# Fitting a nanobody to phosphoheptose isomerase

How does a binder grip a surface that is mostly polar? This site on phosphoheptose isomerase from Picrophilus torridus mixes charged side chains and asparagines with a few hydrophobic residues. Polar groups already have partners in water, so a binder must offer well-placed replacements. All structures and outcomes here are computed predictions, not measurements.

Target sequence: MDINSYIEDDINMLKSIDIKAITRIADLIIKTIENNGKIISFGNGGSSADADHLTAELNGHFLRSRSALPALSLSNGSVITAISNDYGYENVFSRQIEALCNENDCVIGITTSGRSINVINALKKARDKNAITIAMTGSNHELLKNICNEVIYVNSDKTPNIQDIHTAIIHIISYIIDEHFY

Starting nanobody: QVQLQESGGGLVQAGGSLRLSCAASGRTLLIMIMGWFRQAPGKEREFVAAIDWTYGDTKYVDSVKGRFTISRDNSKNTVYLEMNSLKPEDTAVYYCGASRVRTEPGELGQFVDYWGQGTQVTVSS

This is the structural model for those sequences.
């Protein structure tokens, strides 16, 4: 893929973002917070950075000054290495969900492939705990639709383009949340 | 977790009308789609109608199109089935079902997580 095609793909994907899905997801997050729940997010690599980014927008703020909102990203390096070493990498997020997730919480798994086993395991664990489950993904979303309350996806199989659009989705969600809580 | 309670069943003459209600309680934020199913004696439970909780998109089995209307009142966590032009073949126990998976309303039967106890509808000649 050349640079011009990369940029053009991003432009087309931005134009096709599912605003109704974003609105539904923002509403689930808002209602979770209003019911004294927290938002837990996680992913691998760049999707771990995306989980941190969403957490920063909630604990901090996006564009409006407002109270800190309850969110947690499952990205603590010491926790990840301890669980990987003793229980396997496939369990790094699900074991944290086992410890931290309550039924009032909302859990957001971020996987561009739609097949990250550690993300899927954590979403299934959160479902078993009756938490709200949300996935952010790419074109391989069929499995996640059978697990999660909501799925938002980018119609691509290219991780870099998917993650570019996931960042935009995080900002739009943060905008809606700011407008509700300021 | 989620409890569903149907009401509004009863005896009605052919050609008459009846309105069923299904109230959801408990952790209702988990509900993505709700719908109605029915079961006549000695038959399998069959899909009647479903509605997406957020968008209000609906689907009906062909035998009830034009006669039944499904609707929702999100403020009361309640789904309604307005049944008009009732026929003796509509006689059944009507069950409310709900799914925590967002899918097409016509696919609800594959994903029901919560069932109500049912309400009897009897249509006499």
């Amino acid at each position: 893929m050349d640079i011009n095609s990369y940029i053009e793909d991003d432009i087309n994907m931005l134009k096709s973002i599912d605003i109704k899905a974003i609105t539904r997801i923002a509403d689930l997050i808002i209602k979770t917070i209003e019911n004294n729940g927290k938002i837990i997010s996680f992913g691998n690599g760049g999707s771990s950075a995306d989980a941190d980014h969403l957490t920063a927008e909630l604990n901090g703020h996006f564009l409006r000054s407002r109270s800190a909102l309850p969110a947690l990203s499952l990205s603590n390096g010491s926790v990840i290495t301890a669980i990987s070493n003793d229980y396997g990498y496939e369990n790094v997020f699900s074991r944290q969900i086992e410890a931290l997730c309550n039924e009032n919480d909302c859990v957001i798994g971020i996987t561009t492939s739609g097949r990250s086993i550690n993300v899927i395991n954590a979403l299934k664990k959160a479902r078993d705990k009756n938490a709200i489950t949300i996935a952010m993904t790419g074109s391989n979303h069929e499995l996640l639709k059978n697990i999660c309350n909501e799925v938002i996806y980018v119609n691509s199989d290219k991780t870099p383009n998917i993650q570019d659009i996931h960042t935009a989705i995080i900002h739009i969600i943060s905008y809606i949340i700011d407008e509700h809580f300021y | 977790q989620v409890q569903l309670q149907e009401s509004g069943g009863g005896l009605v003459q052919a050609g008459g009308s009846l309105r069923l209600s299904c109230a959801a309680s408990g952790r209702t934020l988990l509900i993505m789609i709700m719908g109605w199913f029915r079961q006549a004696p000695g038959k399998e439970r069959e899909f009647v109608a479903a509605i997406d909780w957020t968008y209000g998109d609906t689907k009906y089995v062909d035998s009830v199109k034009g006669r039944f209307t499904i609707s929702r009142d999100n403020s009361k966590n309640t789904v309604y089935l307005e049944m008009n032009s009732l026929k003796p073949e509509d006689t059944a126990v009507y069950y409310c079902g709900a799914s925590r998976v967002r899918t097409e309303p016509g696919e609800l039967g594959q994903f029901v997580d919560y069932w109500g106890q049912g309400t009897q509808v009897t249509v006499s000649s």

Numbering runs sequentially along each chain, without an antibody scheme. Mutations are always in the binder, and each variant is compared with the parent, the best design so far.

## The binding loops, CDR1 to CDR3

Is L30→P/Y55→W/R102→E/F111→H predicted to bind more tightly than the parent?

Result: No, far more weakly, and no reliable pose emerges. In the parent, L30 (CDR1) rests on target N130, Y55 (CDR2) on target R24, and F111 (CDR3) on target N146. R102 (CDR3) forms a salt bridge with target E150. Proline restricts the backbone and glutamate could repel E150, but neither effect is isolated.

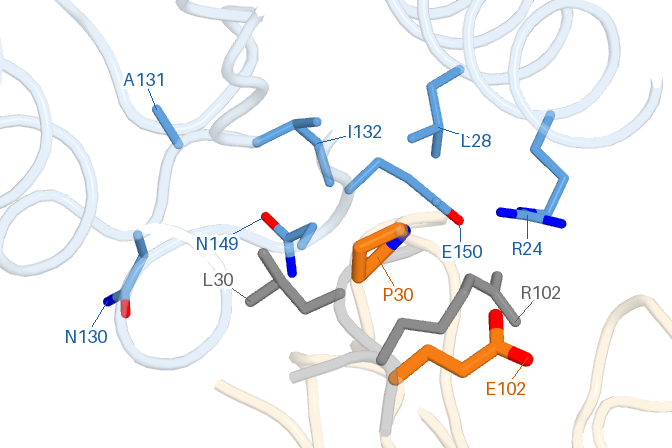
R102→E and L30→P are laid onto the parent's pose near target E150 and N130, with old side chains gray, new ones orange and target residues blue. These views use one predicted model apiece and draw its polar contacts as dashes; the text goes by what most predictions agree on, which may be fewer bonds.

Can Y55→W/R100→N/V101→A out-bind the parent?

Result: No, it is predicted to fall far short, with no dependable pose. In the parent's CDR3, R100 hydrogen-bonds to target R127, N130, A131 and N149, while V101 touches target N146. Shorter side chains may lack the reach, though the tryptophan could also contribute.

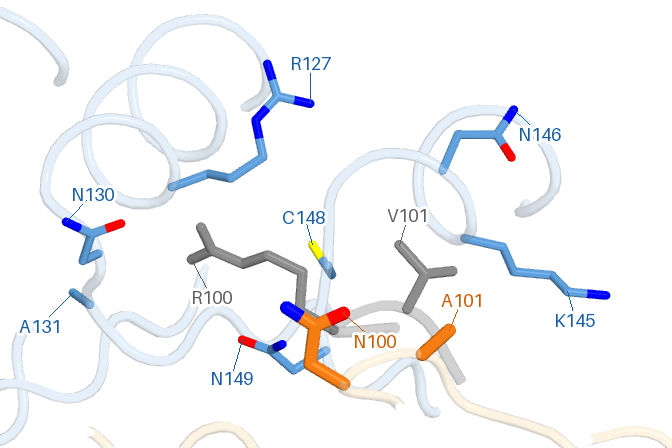
R100→N and V101→A are shown with target R127, N130 and N146.

What is Y55→K likely to do to binding?

Result: Likely nothing. Tyrosine lies against target R24 and hydrogen-bonds to the backbone of target K20. Lysine gives up both and puts a positive charge near R24, so the tie suggests that tyrosine adds little overall.

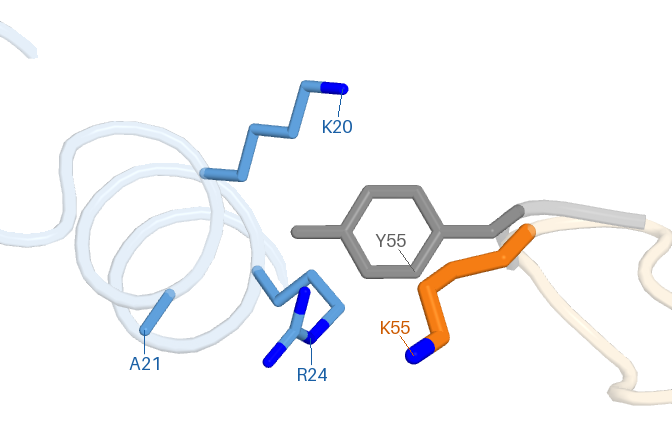
Y55→K is shown with target K20 and R24.

Up, down, or flat: predicted binding after R27→I/L30→Y/R100→Y?

Result: Far down, without a credible pose. Binder R27, in CDR1, normally hydrogen-bonds to the backbone of target E103, which an isoleucine side chain cannot do. Rings also replace L30 and R100 beside target N130, where they may fit poorly.

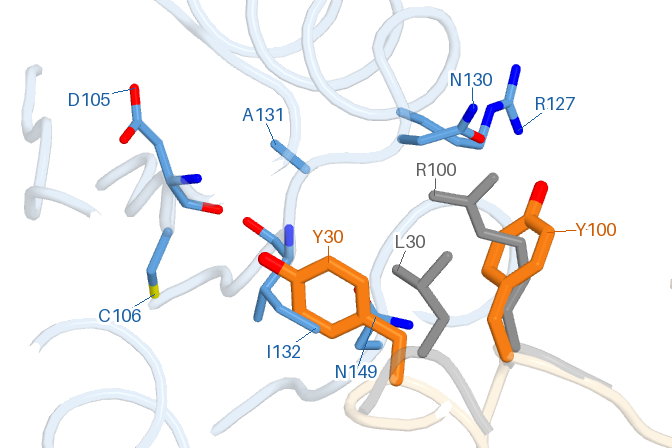
L30→Y and R100→Y are laid onto the parent's pose near target R127, N130 and N149.

Is L29→I predicted to bind more tightly than the parent?

Result: No, binding is essentially unchanged. Both isomers nestle against target L28, K31 and I132, suggesting that this greasy patch accepts either shape. Binder R100 stops packing against target R127, at no evident cost.

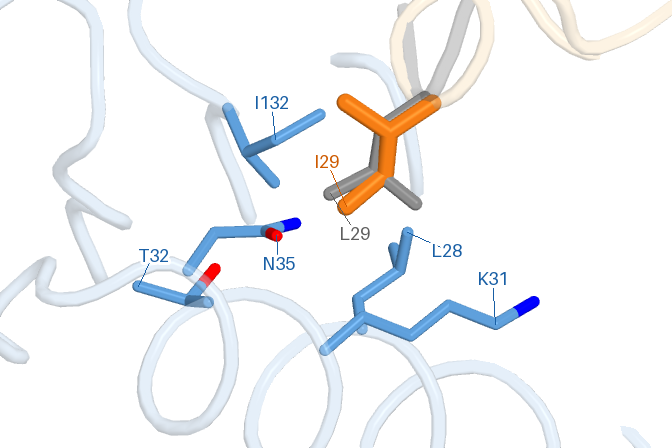
L29→I is shown with target L28, K31 and I132.

## CDR2 and the helix bearing target R24

Can Y55→A out-bind the parent?

Result: Yes, it is predicted to, and it becomes the parent. Alanine loses tyrosine's contacts with target K20 and R24 and makes no lasting ones of its own, so contacts do not explain the gain. Perhaps a small residue avoids both the ring's bulk and lysine's charge.

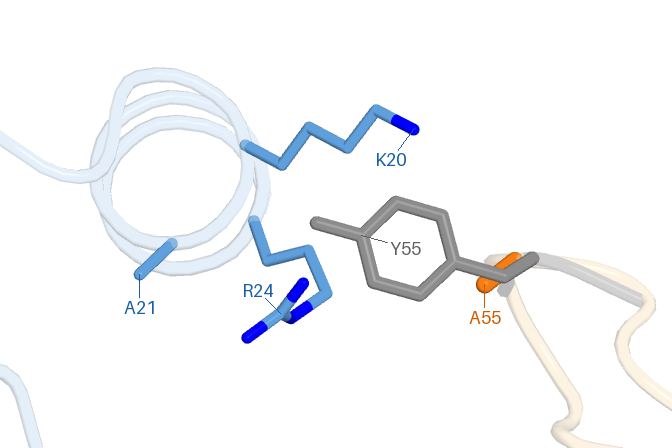
Y55→A is shown with target K20 and R24.

What is M34→A/T54→R/A55→E likely to do to binding?

Result: Likely enhance it, and all three mutations carry forward. E55 now lies against target R24 in a salt bridge. Where T54 only grazed R24, R54 pairs with target D27 and rests on target L28, although near the like-charged target K31. Position 34 has no stable target contact before or after. The new charge pairs plausibly help, but their shares are unknown.

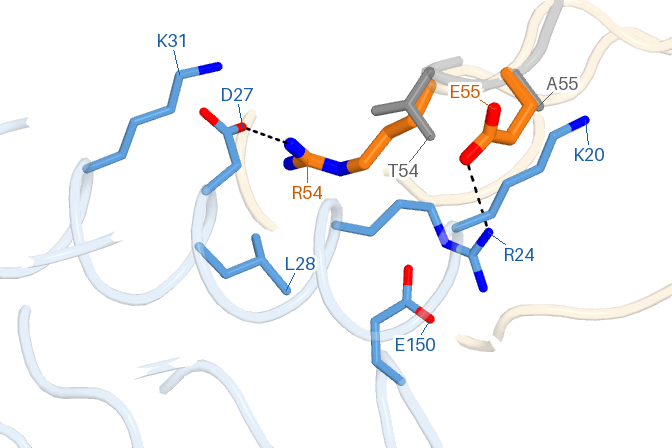
T54→R and A55→E are shown with target R24, D27, L28 and K31.

## CDR3 and its neighboring loops

Up, down, or flat: predicted binding after R100→Q?

Result: Down. Glutamine keeps the main-chain hydrogen bond to target N149, but loses the packing on target R127 and the hydrogen bonds to R127's backbone and target N130. Arginine's length and hydrogen-bond donors appear to matter.

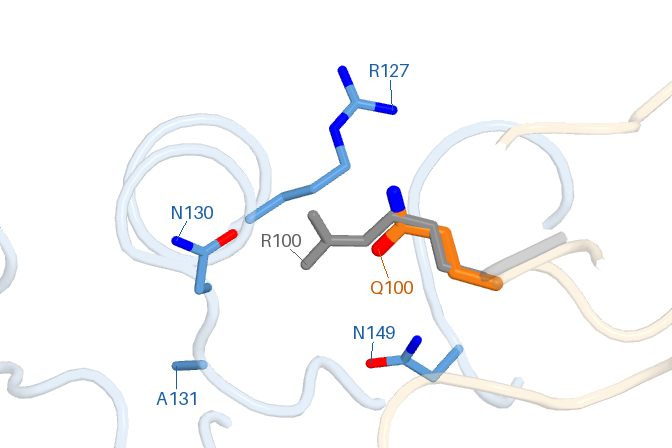
R100→Q is shown with target R127, N130 and N149.

Is R27→N/L30→K/E55→K/R102→N predicted to bind more tightly than the parent?

Result: No, much more weakly, and its pose is uncertain. The variant removes the charges that pair with target R24 and E150, shortens the side chain reaching target E103, and replaces the leucine on target N130. Any of these could contribute.

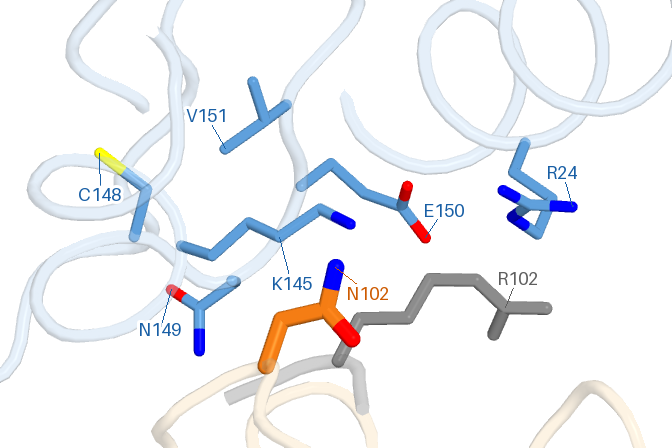
R102→N is shown with target R24 and E150.

Can R54→V/T103→V/P105→L/Q110→D out-bind the parent?

Result: Yes, by prediction, and this becomes the new parent. V54 packs against target R24, giving up the salt bridge to target D27 but also the like-charge encounter with target K31. In CDR3, V103 newly brushes target K145 and N146, while positions 105 and 110 still make no stable contact. The D27 bridge seems dispensable, but no single mutation can take the credit.

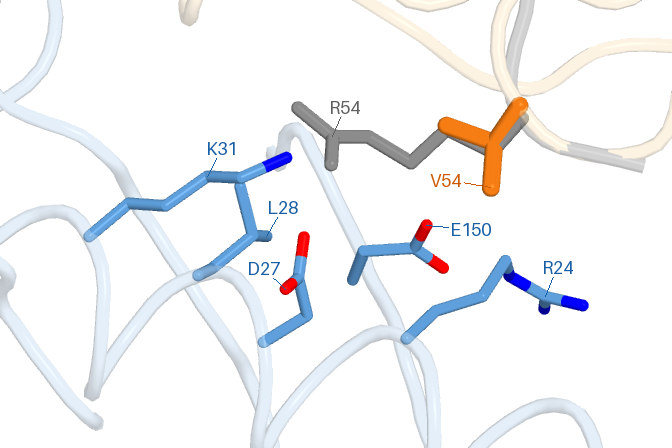
R54→V is shown with target R24, D27 and K31.

## The surface around target N130 and N146

What is L30→N/V54→L/V101→L likely to do to binding?

Result: Likely diminish it. L54 and L101 keep the valines' partners. N30 hydrogen-bonds to target N130 and N149, but leucine's packing and its main-chain bond to N149 disappear. Binder R27 also loses a bond to N130's backbone, and F111 leaves target N146. The new polar contacts may not repay these losses.

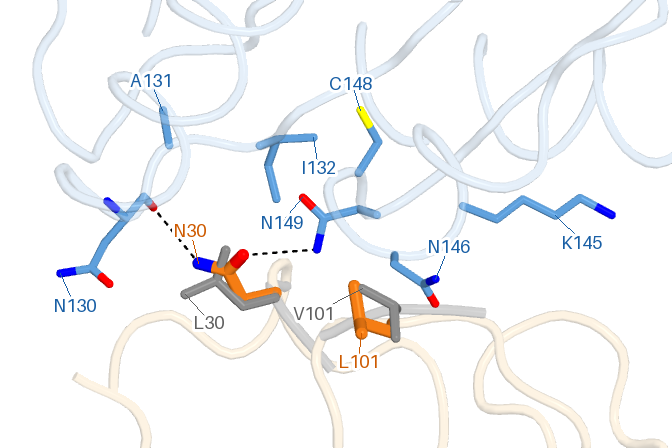
L30→N and V101→L are shown with target N130, N146 and N149.

Up, down, or flat: predicted binding after L30→W/R102→K/V103→I?

Result: Sharply down, with no trustworthy pose. Tryptophan is much bulkier than the leucine on target N130, and lysine keeps the charge facing target E150 but changes its geometry. Position 103 has little contact to lose. This variant alone cannot separate the effects.

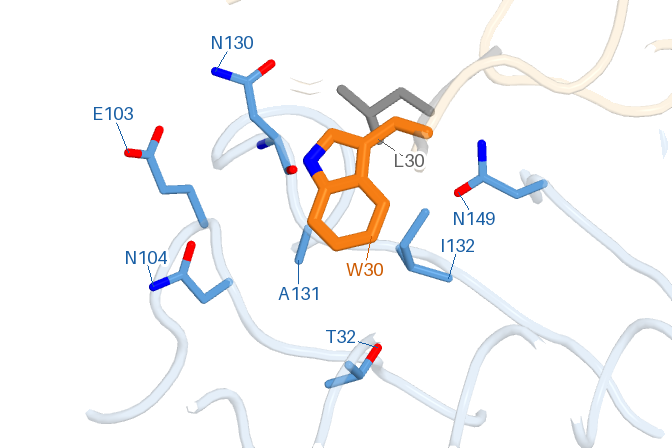
L30→W is shown with target N130, I132 and N149.

Is R27→K/R100→P/V101→I predicted to bind more tightly than the parent?

Result: No, far more weakly, and the pose is unresolved. The parent's R27 bonds to the backbones of target E103 and N130, a span lysine may struggle to cover. Proline cannot reproduce R100's side-chain bond to target R127 and may distort CDR3, where V101 meets target N146 and I147.

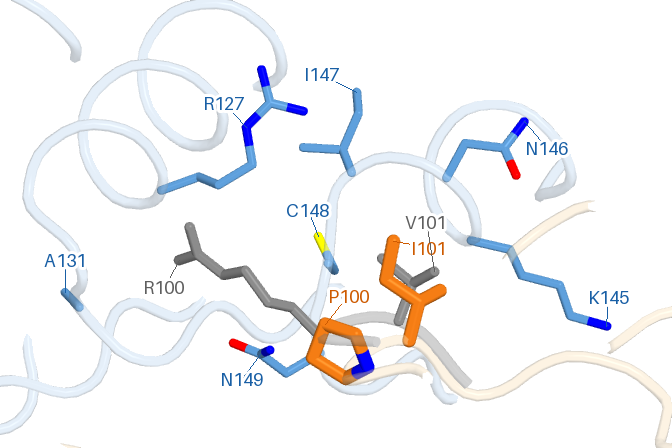
R100→P and V101→I are shown with target R127, N146 and N149.

Can L29→A/V54→Y/R100→Q/V103→T out-bind the parent?

Result: No, the prediction falls far short. A29 leaves target L28 and K31 and only skims I132. Q100 loses the bond to target R127's backbone, as it did alone. Y54 adds packing on target D27, but T103 has no lasting contact, and binder R27, V101 and F111 each lose packing. Shrinking L29 plausibly compounds the cost of glutamine.

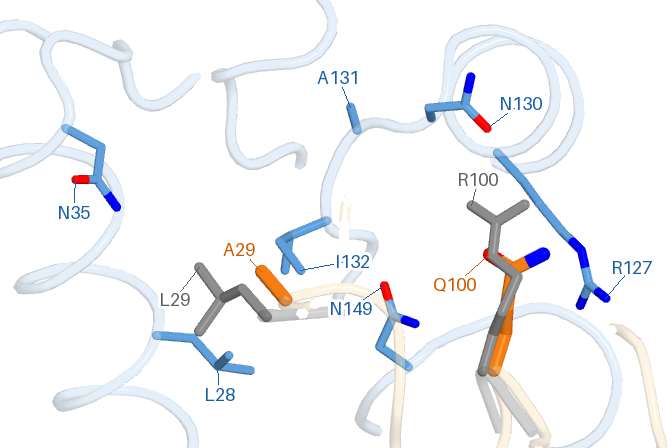
R100→Q and L29→A are shown with target R127, L28 and I132.

What is L30→W alone likely to do to binding?

Result: Likely diminish it greatly. The ring packs against target N130 and I132, but the main-chain bond to target N149 is lost. Binder R27 also trades its bond to N130's backbone for one to target N104. The bulk probably displaces CDR1, and could account for the earlier L30→W combination's result.

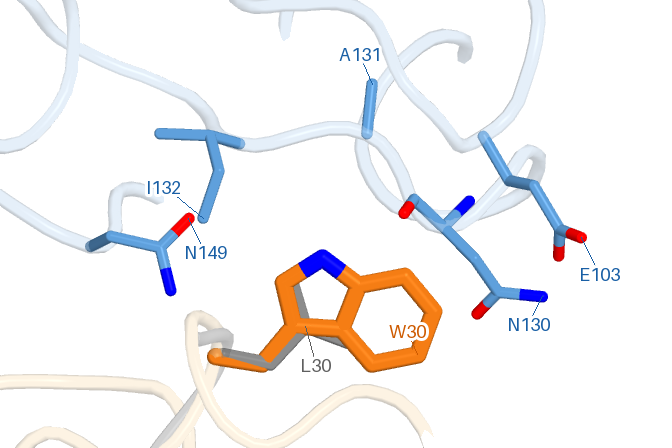
L30→W is shown with target N130, I132 and N149.

Up, down, or flat: predicted binding after V101→E?

Result: Down. Glutamate gains a salt bridge with target R127 and stays on target N146, but loses valine's contact with target I147. The charge pair may not cover the lost hydrophobic packing and the cost of taking a carboxylate out of water.

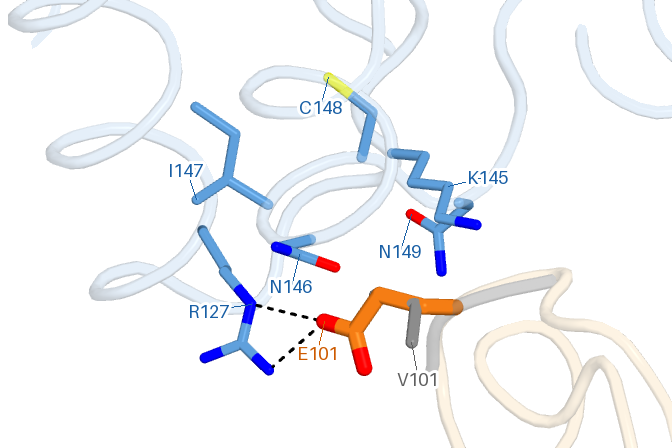
V101→E is shown with target R127, N146 and I147.

Is L29→S/V54→I/E55→D/V101→I predicted to bind more tightly than the parent?

Result: No, much more weakly. S29 retains only a glancing contact with target I132, and I101 loses target I147. I54 still packs on target R24, while D55 keeps only the salt bridge to it. Binder D57 gains a bridge to target K20, but L30 loses its bond to target N149, and binder R27 and F111 lose packing. As with alanine, a small residue at 29 is a plausible contributor.

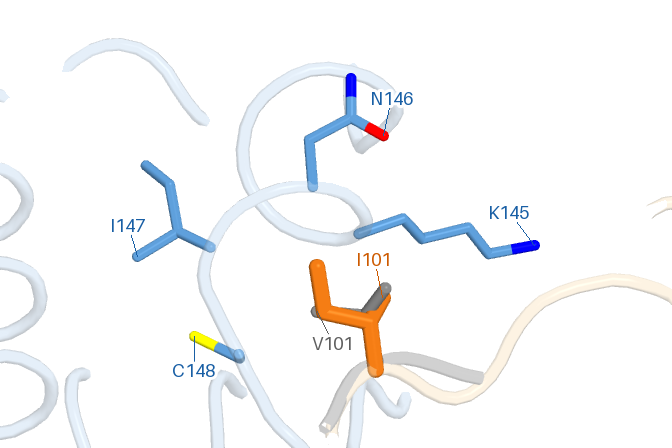
V101→I is shown with target N146 and I147.

## What the target wants

The best design carries M34→A/T54→V/Y55→E/T103→V/P105→L/Q110→D relative to the start. It is predicted to bind far better, with a confidently modelled interface.

Final nanobody: QVQLQESGGGLVQAGGSLRLSCAASGRTLLIMIAGWFRQAPGKEREFVAAIDWVEGDTKYVDSVKGRFTISRDNSKNTVYLEMNSLKPEDTAVYYCGASRVRVELGELGDFVDYWGQGTQVTVSS

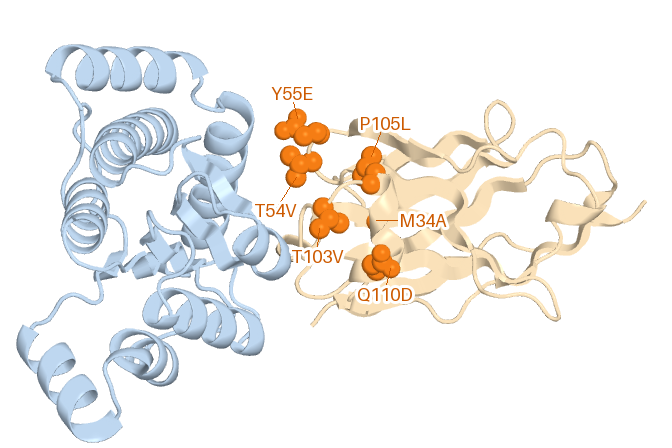
The whole final complex is shown with the target pale blue, the binder pale orange and side chains that differ from the start as orange spheres.

In CDR1, the predictions favor leucine or isoleucine at 29, against target L28, K31 and I132, and leucine at 30, with its backbone bonded to target N149. In CDR3, they favor arginine at 100, reaching target R127's backbone, and valine at 101, on target N146 and I147. Binder R27 and R102 engage the target's E103 loop and E150 respectively, though neither is tested alone. In CDR2, the favored pairing is valine at 54 and glutamate at 55, both against target R24, a preference drawn from combined mutations.

The predictions argue against a bulky ring at 30, a shorter side chain at 100, an acid at 101 and, less directly, a small residue at 29. A new salt bridge alone does not ensure better predicted binding when it costs existing packing or backbone hydrogen bonds.